Q: Which surface of the target does this antibody Fv cover? The target is a RelE/ParE family plasmid stabilization system protein from Bacillota.

Target: MESKWGYQLTQKADADLDDIVGYIAVELANPKAAPDFVDKLQGAIEEARSFPESGSLVVNEFVPNTEIRKKLVGNYIMYYLPDFDEKMIFVLRIIYGRRNMDEILRQLNV

Starting design: VH: QVQLVQSGAEVKKPGSSVKVSCKASGYDFKVHSIHWVRQAPGQGLEWMGIIGVLGGRLYYNQRFKGRVTITADESTSTAYMELSSLRSEDTAVYYCARGSAWSSYIDYWGQGTLVTVSS VL: DIVMTQTPLSLSVTPGQPASISCRSSQSLLDDNGHTYLHWYLQKPGQSPQLLIYKASNRFSGVPDRFSGSGSGTDFTLKISRVEAEDVGVYYCMQSLEKPHTFGQGTKLEIK

Predicted complex (target, then binder):
Amino acid sequence: MESKWGYQLTQKADADLDDIVGYIAVELANPKAAPDFVDKLQGAIEEARSFPESGSLVVNEFVPNTEIRKKLVGNYIMYYLPDFDEKMIFVLRIIYGRRNMDEILRQLNV
Amino acid sequence: QVQLVQSGAEVKKPGSSVKVSCKASGYDFKVHSIHWVRQAPGQGLEWMGIIGVLGGRLYYNQRFKGRVTITADESTSTAYMELSSLRSEDTAVYYCARGSAWSSYIDYWGQGTLVTVSS
Amino acid sequence: DIVMTQTPLSLSVTPGQPASISCRSSQSLLDDNGHTYLHWYLQKPGQSPQLLIYKASNRFSGVPDRFSGSGSGTDFTLKISRVEAEDVGVYYCMQSLEKPHTFGQGTKLEIK
Repeated sequence: MESKWGYQLTQKADADLDDIVGYIAVELANPKAAPDFVDKLQGAIEEARSFPESGSLVVNEFVPNTEIRKKLVGNYIMYYLPDFDEKMIFVLRIIYGRRNMDEILRQLNV
Repeated sequence: QVQLVQSGAEVKKPGSSVKVSCKASGYDFKVHSIHWVRQAPGQGLEWMGIIGVLGGRLYYNQRFKGRVTITADESTSTAYMELSSLRSEDTAVYYCARGSAWSSYIDYWGQGTLVTVSS
Repeated sequence: DIVMTQTPLSLSVTPGQPASISCRSSQSLLDDNGHTYLHWYLQKPGQSPQLLIYKASNRFSGVPDRFSGSGSGTDFTLKISRVEAEDVGVYYCMQSLEKPHTFGQGTKLEIK
């Protein structure tokens, strides 16, 4: 097996990450929950880098790209797109898992 | 309490390199980025680059044309910035600073490290 | 690179009087998520910069309520309702929408 794939967060995913860590660390005042979340997110990314198709395929009539996949990260969902030509994992969004799926998928800007 | 403690002042000759350390404490090192910013004497602030969360994601200001290398050691909660091929115009105070995750605002700054480049 | 332009470059203010500092960016600092990536810092004499206002209008923890930020798009203002002796130093705006992040040239505040 050659090296793991690369990965990159989109601008929206970077903003999601900042909001989540800021919320957990500051609003909930929970010093263990923010590092725990980052560990779980890193684990999900590393798994996707090793096994690009390990996440569940996202199937929805509003999704323009049927290759988008998802993985659980605690109470959140990481939406990502494996790019087999570039051998890259693009993290598209990181969303609290109880949100409306159809609305979230329409907002994905791949 | 969040604290960033940098290594001491250095005097360097042109053409050499300098490596500045930044020891973080009072928070979980892995959940915040580290920025590097410099300030030449009597001048404003210049952003040099960032090492982010999630395995050390990096971005360098192209103004430095590959002379800057930023690294971090999570086990010691320490970030490093190395500037190579030093010139007299690199004389400045170099700051490390904590940001939220990737590409957000800077909230806490180190005390600064004066690097003087002279023949 | 996004250019940040501050005005004025220096202020001399009588204690107890208000002060206002403007920052203009060469492009909008509003992202697709509705966040504005404009931040204000104060560097007191001989000290490191410190955060005052983040995301245009949010006061950072421990910052007195006499400091306020406003503006949107490309035009931003930092206001001090009543200047105190401890407010002397150089004020910088910074954008973090795009890399490289860039600062304004600074506004020096002095007490008369």

A: Mostly a helical face, with acidic Asp14, Asp18, Asp19 and Asp39 and nonpolar residues such as Leu17, Pro35 and Val38, plus Tyr7 and Leu9 on a strand. All structures and outcomes here are computed predictions rather than measurements. Binder residues are marked VH or VL, and the rest are the target's. Numbering is sequential along each chain.

Q: Does VH Ser104→Met improve or worsen binding?

A: It worsens predicted binding, so the starting design remains the incumbent, the best so far. This CDR-H3 serine hydrogen-bonds to Asp18. Methionine lacks the hydroxyl, which may explain the loss, but its placement is uncertain.

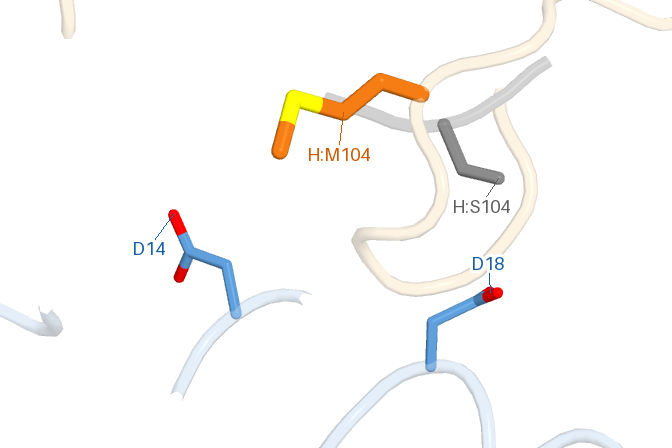
VH Ser104→Met, with the old side chain gray, the new one orange, and target Asp14 and Asp18 blue. Each close-up shows one of several predicted models, with close polar atoms joined by dashes; the text counts only contacts that most of the models share.

Q: Does the VL Asn33→Gln mutant lose or gain affinity?

A: It is predicted to gain, and becomes the incumbent. In CDR-L1, asparagine only grazes Lys12 and Ala15, while the longer glutamine also brushes Asp16 and Arg93. Reach may help, though such faint contacts explain little.

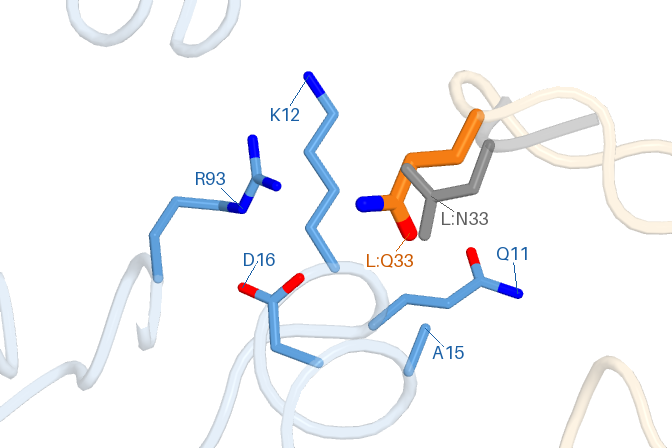
VL Asn33→Gln, with target Lys12, Ala15, Asp16 and Arg93.

Q: Is VH Arg57→Ile likely to hurt the interaction?

A: Yes, a large loss is predicted. This CDR-H2 arginine rests against Tyr7 and forms a salt bridge with Asp14. Isoleucine cannot be placed reliably, but it has no charge to offer Asp14, a plausible cause.

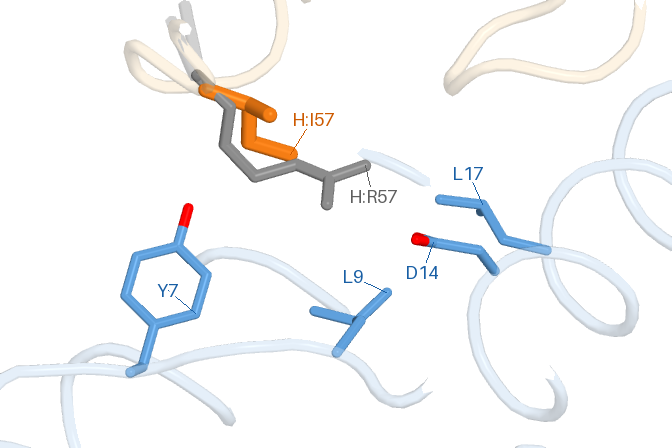
VH Arg57→Ile laid onto the earlier design's pose, with target Tyr7 and Asp14.

Q: Were the binder to carry VL Asp31→Phe, how would it fare?

A: Better than the incumbent in the prediction, so the change is kept. The CDR-L1 aspartate hardly meets Gln11, whereas phenylalanine lies against Gln11, Lys12 and Ala15. Relative to the incumbent, VH Ser104 also gains a backbone hydrogen bond to Asp18, and Asp19 gains a hydrogen bond from VL His35 and a salt bridge from VL Lys55. Covering more helix and removing a negative charge near an acidic surface may both contribute.

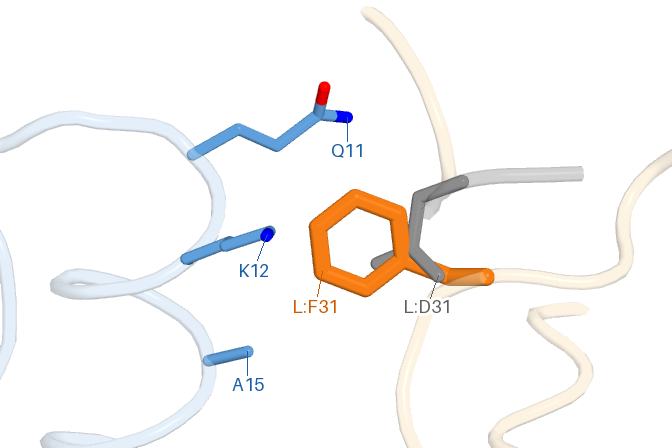
VL Asp31→Phe, with target Gln11, Lys12 and Ala15.

Q: Is VH Ser104→Arg expected to increase affinity?

A: No, a large decrease is expected. Serine sits against Asp18 with a backbone hydrogen bond, while arginine's position is unresolved. A positive charge might seem suited to aspartate, but this result and methionine's suggest that long side chains fit poorly here.

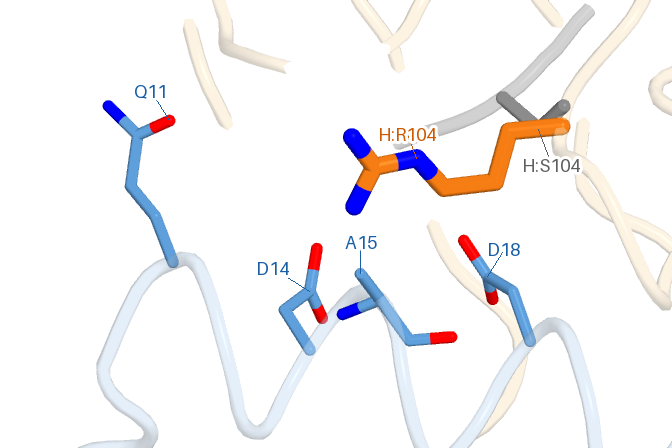
VH Ser104→Arg, with target Asp14, Ala15 and Asp18.

Q: Which binds more strongly, VH Ser100→Leu or the incumbent?

A: The mutant is predicted to be stronger and takes over, carrying both VL changes. The CDR-H3 serine touches Asp18 and hydrogen-bonds to it. Leucine gives up that bond but lies against both Asp18 and Gly22. Glycine leaves an open patch on a helix, and covering it may outweigh the lost bond.

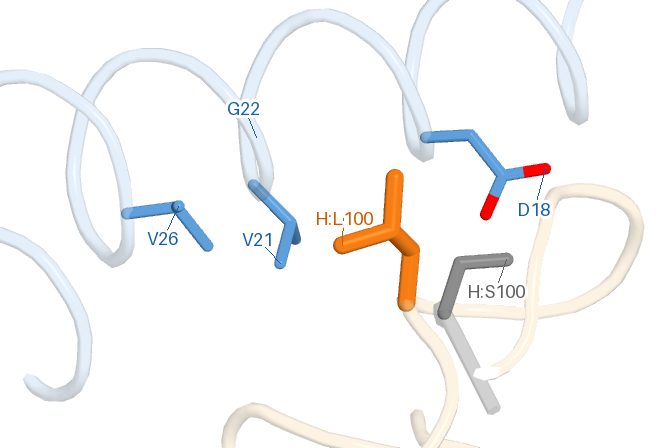
VH Ser100→Leu, with target Asp18, Val21 and Gly22.

Q: Does VL Leu97→Trp improve or worsen binding?

A: Neither; it is modelled as neutral, and the incumbent stays. Both residues make a backbone hydrogen bond from CDR-L3 to Gln11, so the larger side chain seems to add nothing.

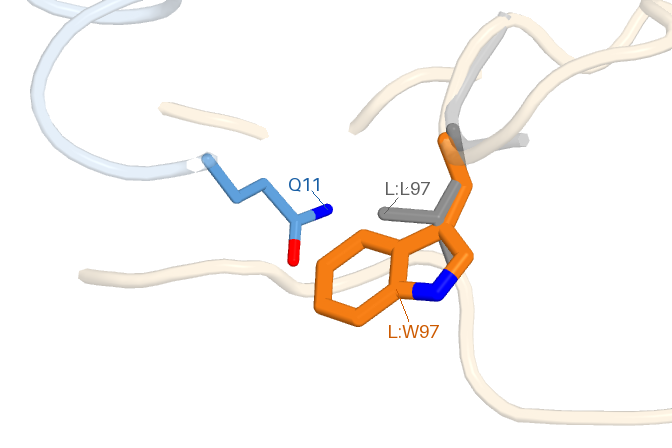
VL Leu97→Trp, with target Gln11.

Q: Does VL His35→Lys lose or gain affinity?

A: Neither gain nor loss is predicted, so histidine stays. In CDR-L1 it touches Asp19 and hydrogen-bonds to it, while lysine forms a salt bridge there. One polar partner apparently serves about as well as the other.

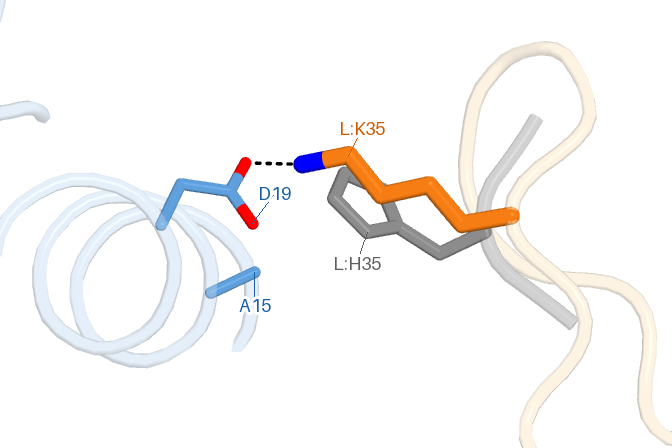
VL His35→Lys, with target Ala15 and Asp19.

Q: Is VH Arg57→Trp likely to hurt the interaction?

A: Yes, it is predicted to hurt badly. Tryptophan cannot reproduce arginine's salt bridge with Asp14. Where its ring would sit is unclear, so any effect of bulk is speculative.

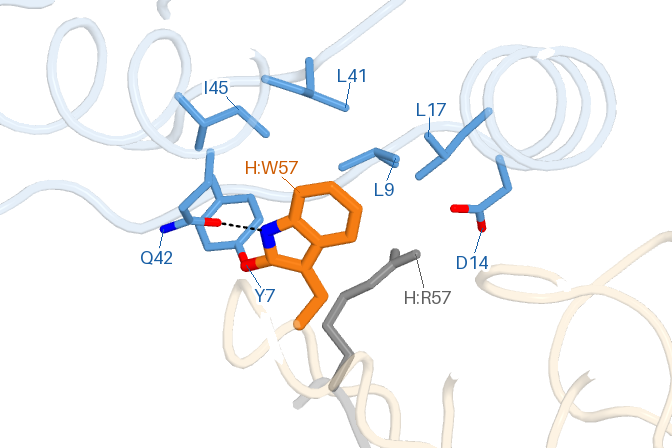
VH Arg57→Trp, with target Tyr7, Leu9, Asp14 and Leu17.

Q: How would a binder carrying VH Arg57→Gly fare?

A: Far worse than the incumbent, by prediction. Glycine keeps no stable contact with the target. VL Lys99 picks up a salt bridge with Asp14 and VH Trp102 meets Leu17, but Asp18 loses its contact with VH Leu100 and its backbone hydrogen bond with VH Ala101. Pairing Asp14 from elsewhere seems not to compensate.

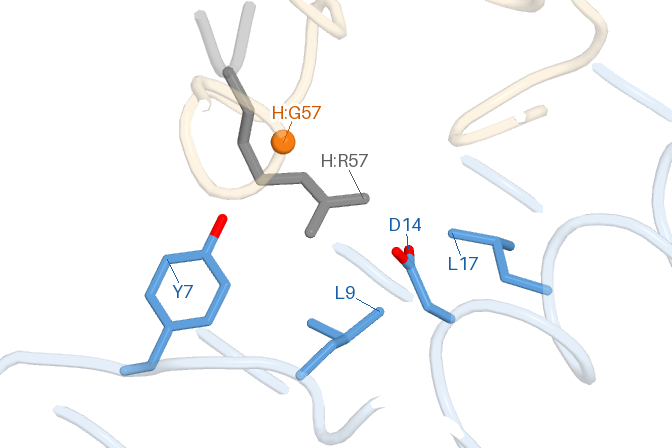
VH Arg57→Gly, with target Asp14 and Leu17.

Q: Is VH Arg57→Gln expected to increase affinity?

A: No, a steep drop is expected. Glutamine leans on Tyr7 instead of pairing with Asp14. VH Leu54 also loses Ile45, and Asp18 loses its contact with VH Leu100 and its backbone hydrogen bond with VH Trp102. Polarity without charge appears insufficient.

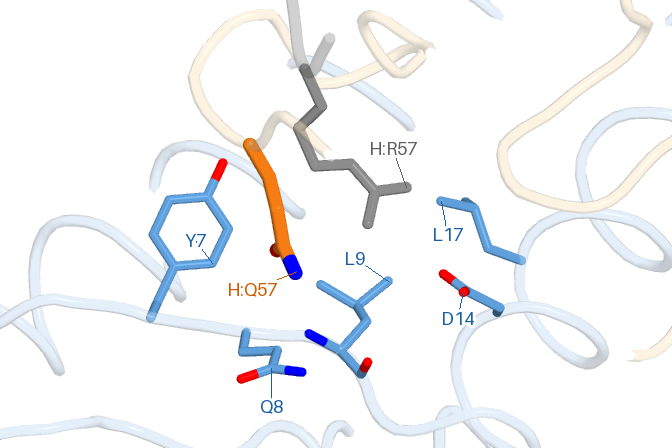
VH Arg57→Gln, with target Tyr7 and Asp14.

Q: How does VH Arg57→His rank against the incumbent?

A: The incumbent is predicted to bind far more strongly. Histidine, shorter and mostly uncharged, trades the Asp14 salt bridge for contact with Leu9. VH Leu54 loses its backbone hydrogen bond to Tyr7 and its contact with Leu17, and VH Leu100 leaves Asp18. The arginine may therefore help seat the surrounding loops as well.

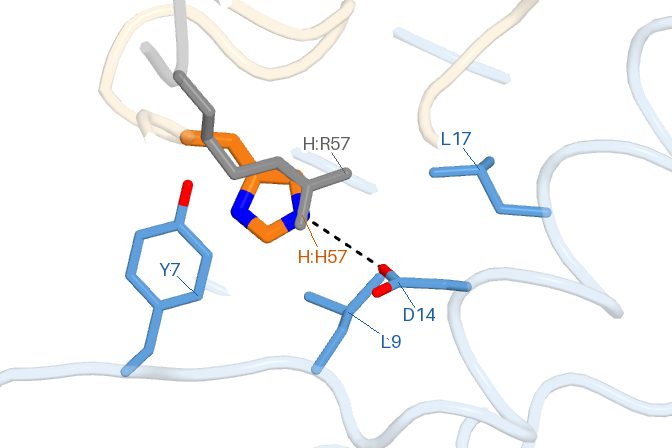
VH Arg57→His, with target Tyr7, Leu9 and Asp14.

Q: Does VH Val31→Phe improve or worsen binding?

A: It greatly worsens predicted binding. This CDR-H1 valine nestles against Ala34, Pro35 and Val38. Phenylalanine keeps Pro35 and Val38 but exchanges Ala34 for Val21, and VH Lys30 comes away from Pro35. The ring is probably too large for this patch.

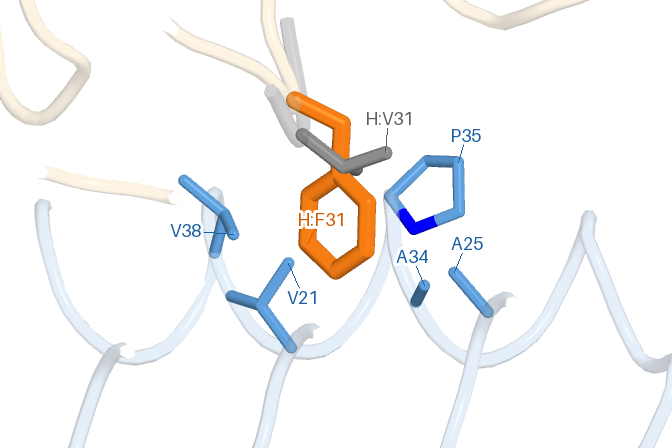
VH Val31→Phe, with target Val21, Ala34, Pro35 and Val38.

Q: Does the VH Ala101→Asn mutant lose or gain affinity?

A: It is predicted to lose. The CDR-H3 alanine fits against Leu17, Asp18 and Val21, with a backbone hydrogen bond to Asp18. Asparagine touches and hydrogen-bonds to Asp18 but gives up the nonpolar neighbours. Asp18 also loses packing from VH Leu100 and VH Ser104 and its backbone hydrogen bond with VH Trp102, suggesting that the larger residue unsettles the loop.

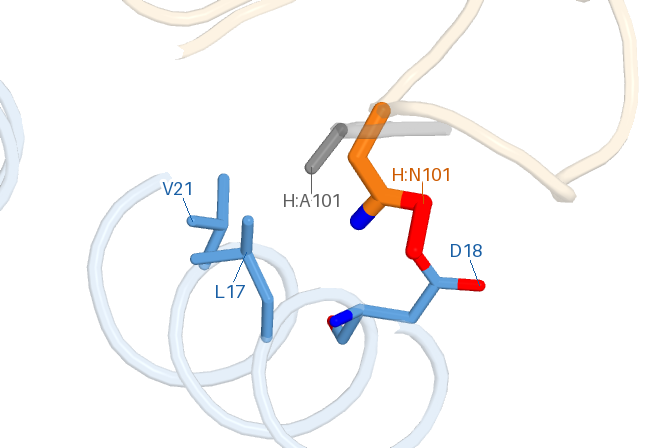
VH Ala101→Asn, with target Leu17, Asp18 and Val21.

Q: Is VH Val31→Met likely to hurt the interaction?

A: Yes, severely, according to the prediction. Methionine has no dependable placement to compare with valine's on Ala34, Pro35 and Val38. As with phenylalanine, being nonpolar seems not to be enough without valine's compact shape.

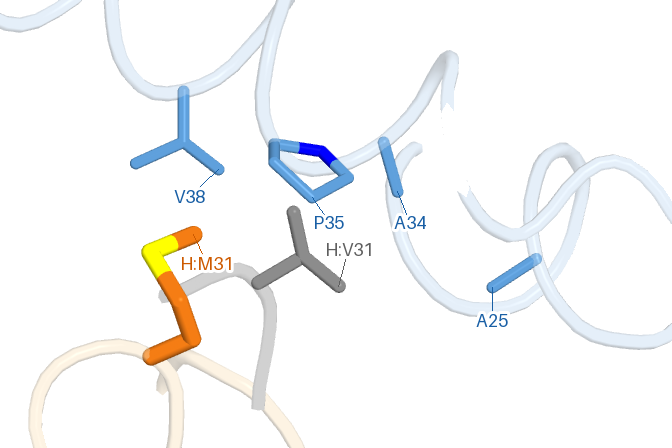
VH Val31→Met, with target Ala34, Pro35 and Val38.

Q: Were the binder to carry VH Ala101→Leu, how would it fare?

A: It is expected to fare far worse than the incumbent. Leucine still meets Leu17, Asp18 and Val21, but the backbone hydrogen bond to Asp18 goes. So does the packing of VH Lys30 with Pro35, VH Val53 with Val38 and VH Ser104 with Asp18. Together with asparagine, this suggests room for only a small side chain.

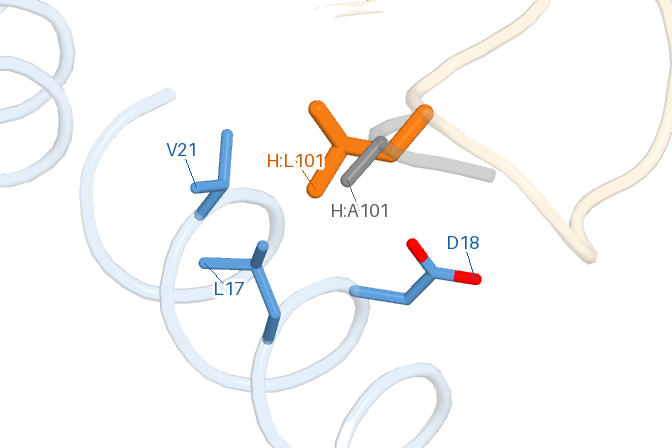
VH Ala101→Leu, with target Leu17, Asp18 and Val21.

Q: Which design ranks highest overall?

A: VL Asn33→Gln + VL Asp31→Phe + VH Ser100→Leu. It is predicted to bind far better than the start, and its interface is modelled with confidence.

Its sequence: VH: QVQLVQSGAEVKKPGSSVKVSCKASGYDFKVHSIHWVRQAPGQGLEWMGIIGVLGGRLYYNQRFKGRVTITADESTSTAYMELSSLRSEDTAVYYCARGLAWSSYIDYWGQGTLVTVSS VL: DIVMTQTPLSLSVTPGQPASISCRSSQSLLFDQGHTYLHWYLQKPGQSPQLLIYKASNRFSGVPDRFSGSGSGTDFTLKISRVEAEDVGVYYCMQSLEKPHTFGQGTKLEIK

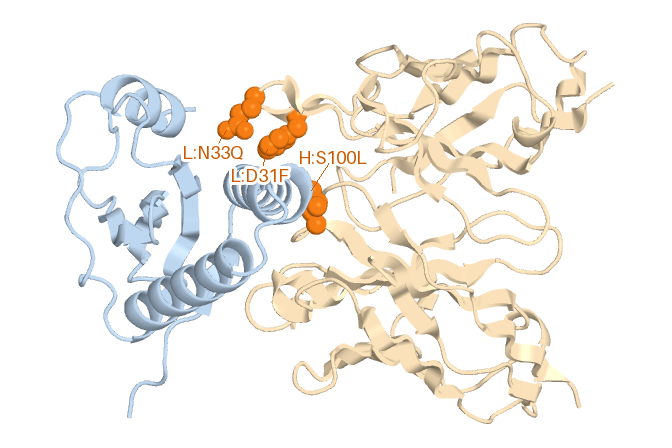
The whole final complex, with the target pale blue, the binder pale orange and the side chains that differ from the start as orange spheres.

Q: What does this target want from a binder?

A: The predictions favor well-placed partners for its aspartates. Asp14 prefers arginine at VH 57 over every replacement tried. Asp18 is held by CDR-H3 through backbone hydrogen bonds, with small residues favored at VH Ala101 and VH Ser104. Asp19 pairs with VL Lys55 and accepts histidine or lysine at VL 35.

On the nonpolar surface, they favor compact VH Val31 against Ala34, Pro35 and Val38. VH Leu54 covers the patch around Leu9 and Leu41, and VH Lys30 pairs with Asp39, though no mutant tests either. Larger side chains are favored where there appears to be room: phenylalanine at VL 31, leucine at VH 100 and, for less clear reasons, glutamine at VL 33. Tryptophan at VL 97 brings no predicted benefit. The changes to avoid are replacing VH Arg57 and adding bulk at VH 31, 101 or 104.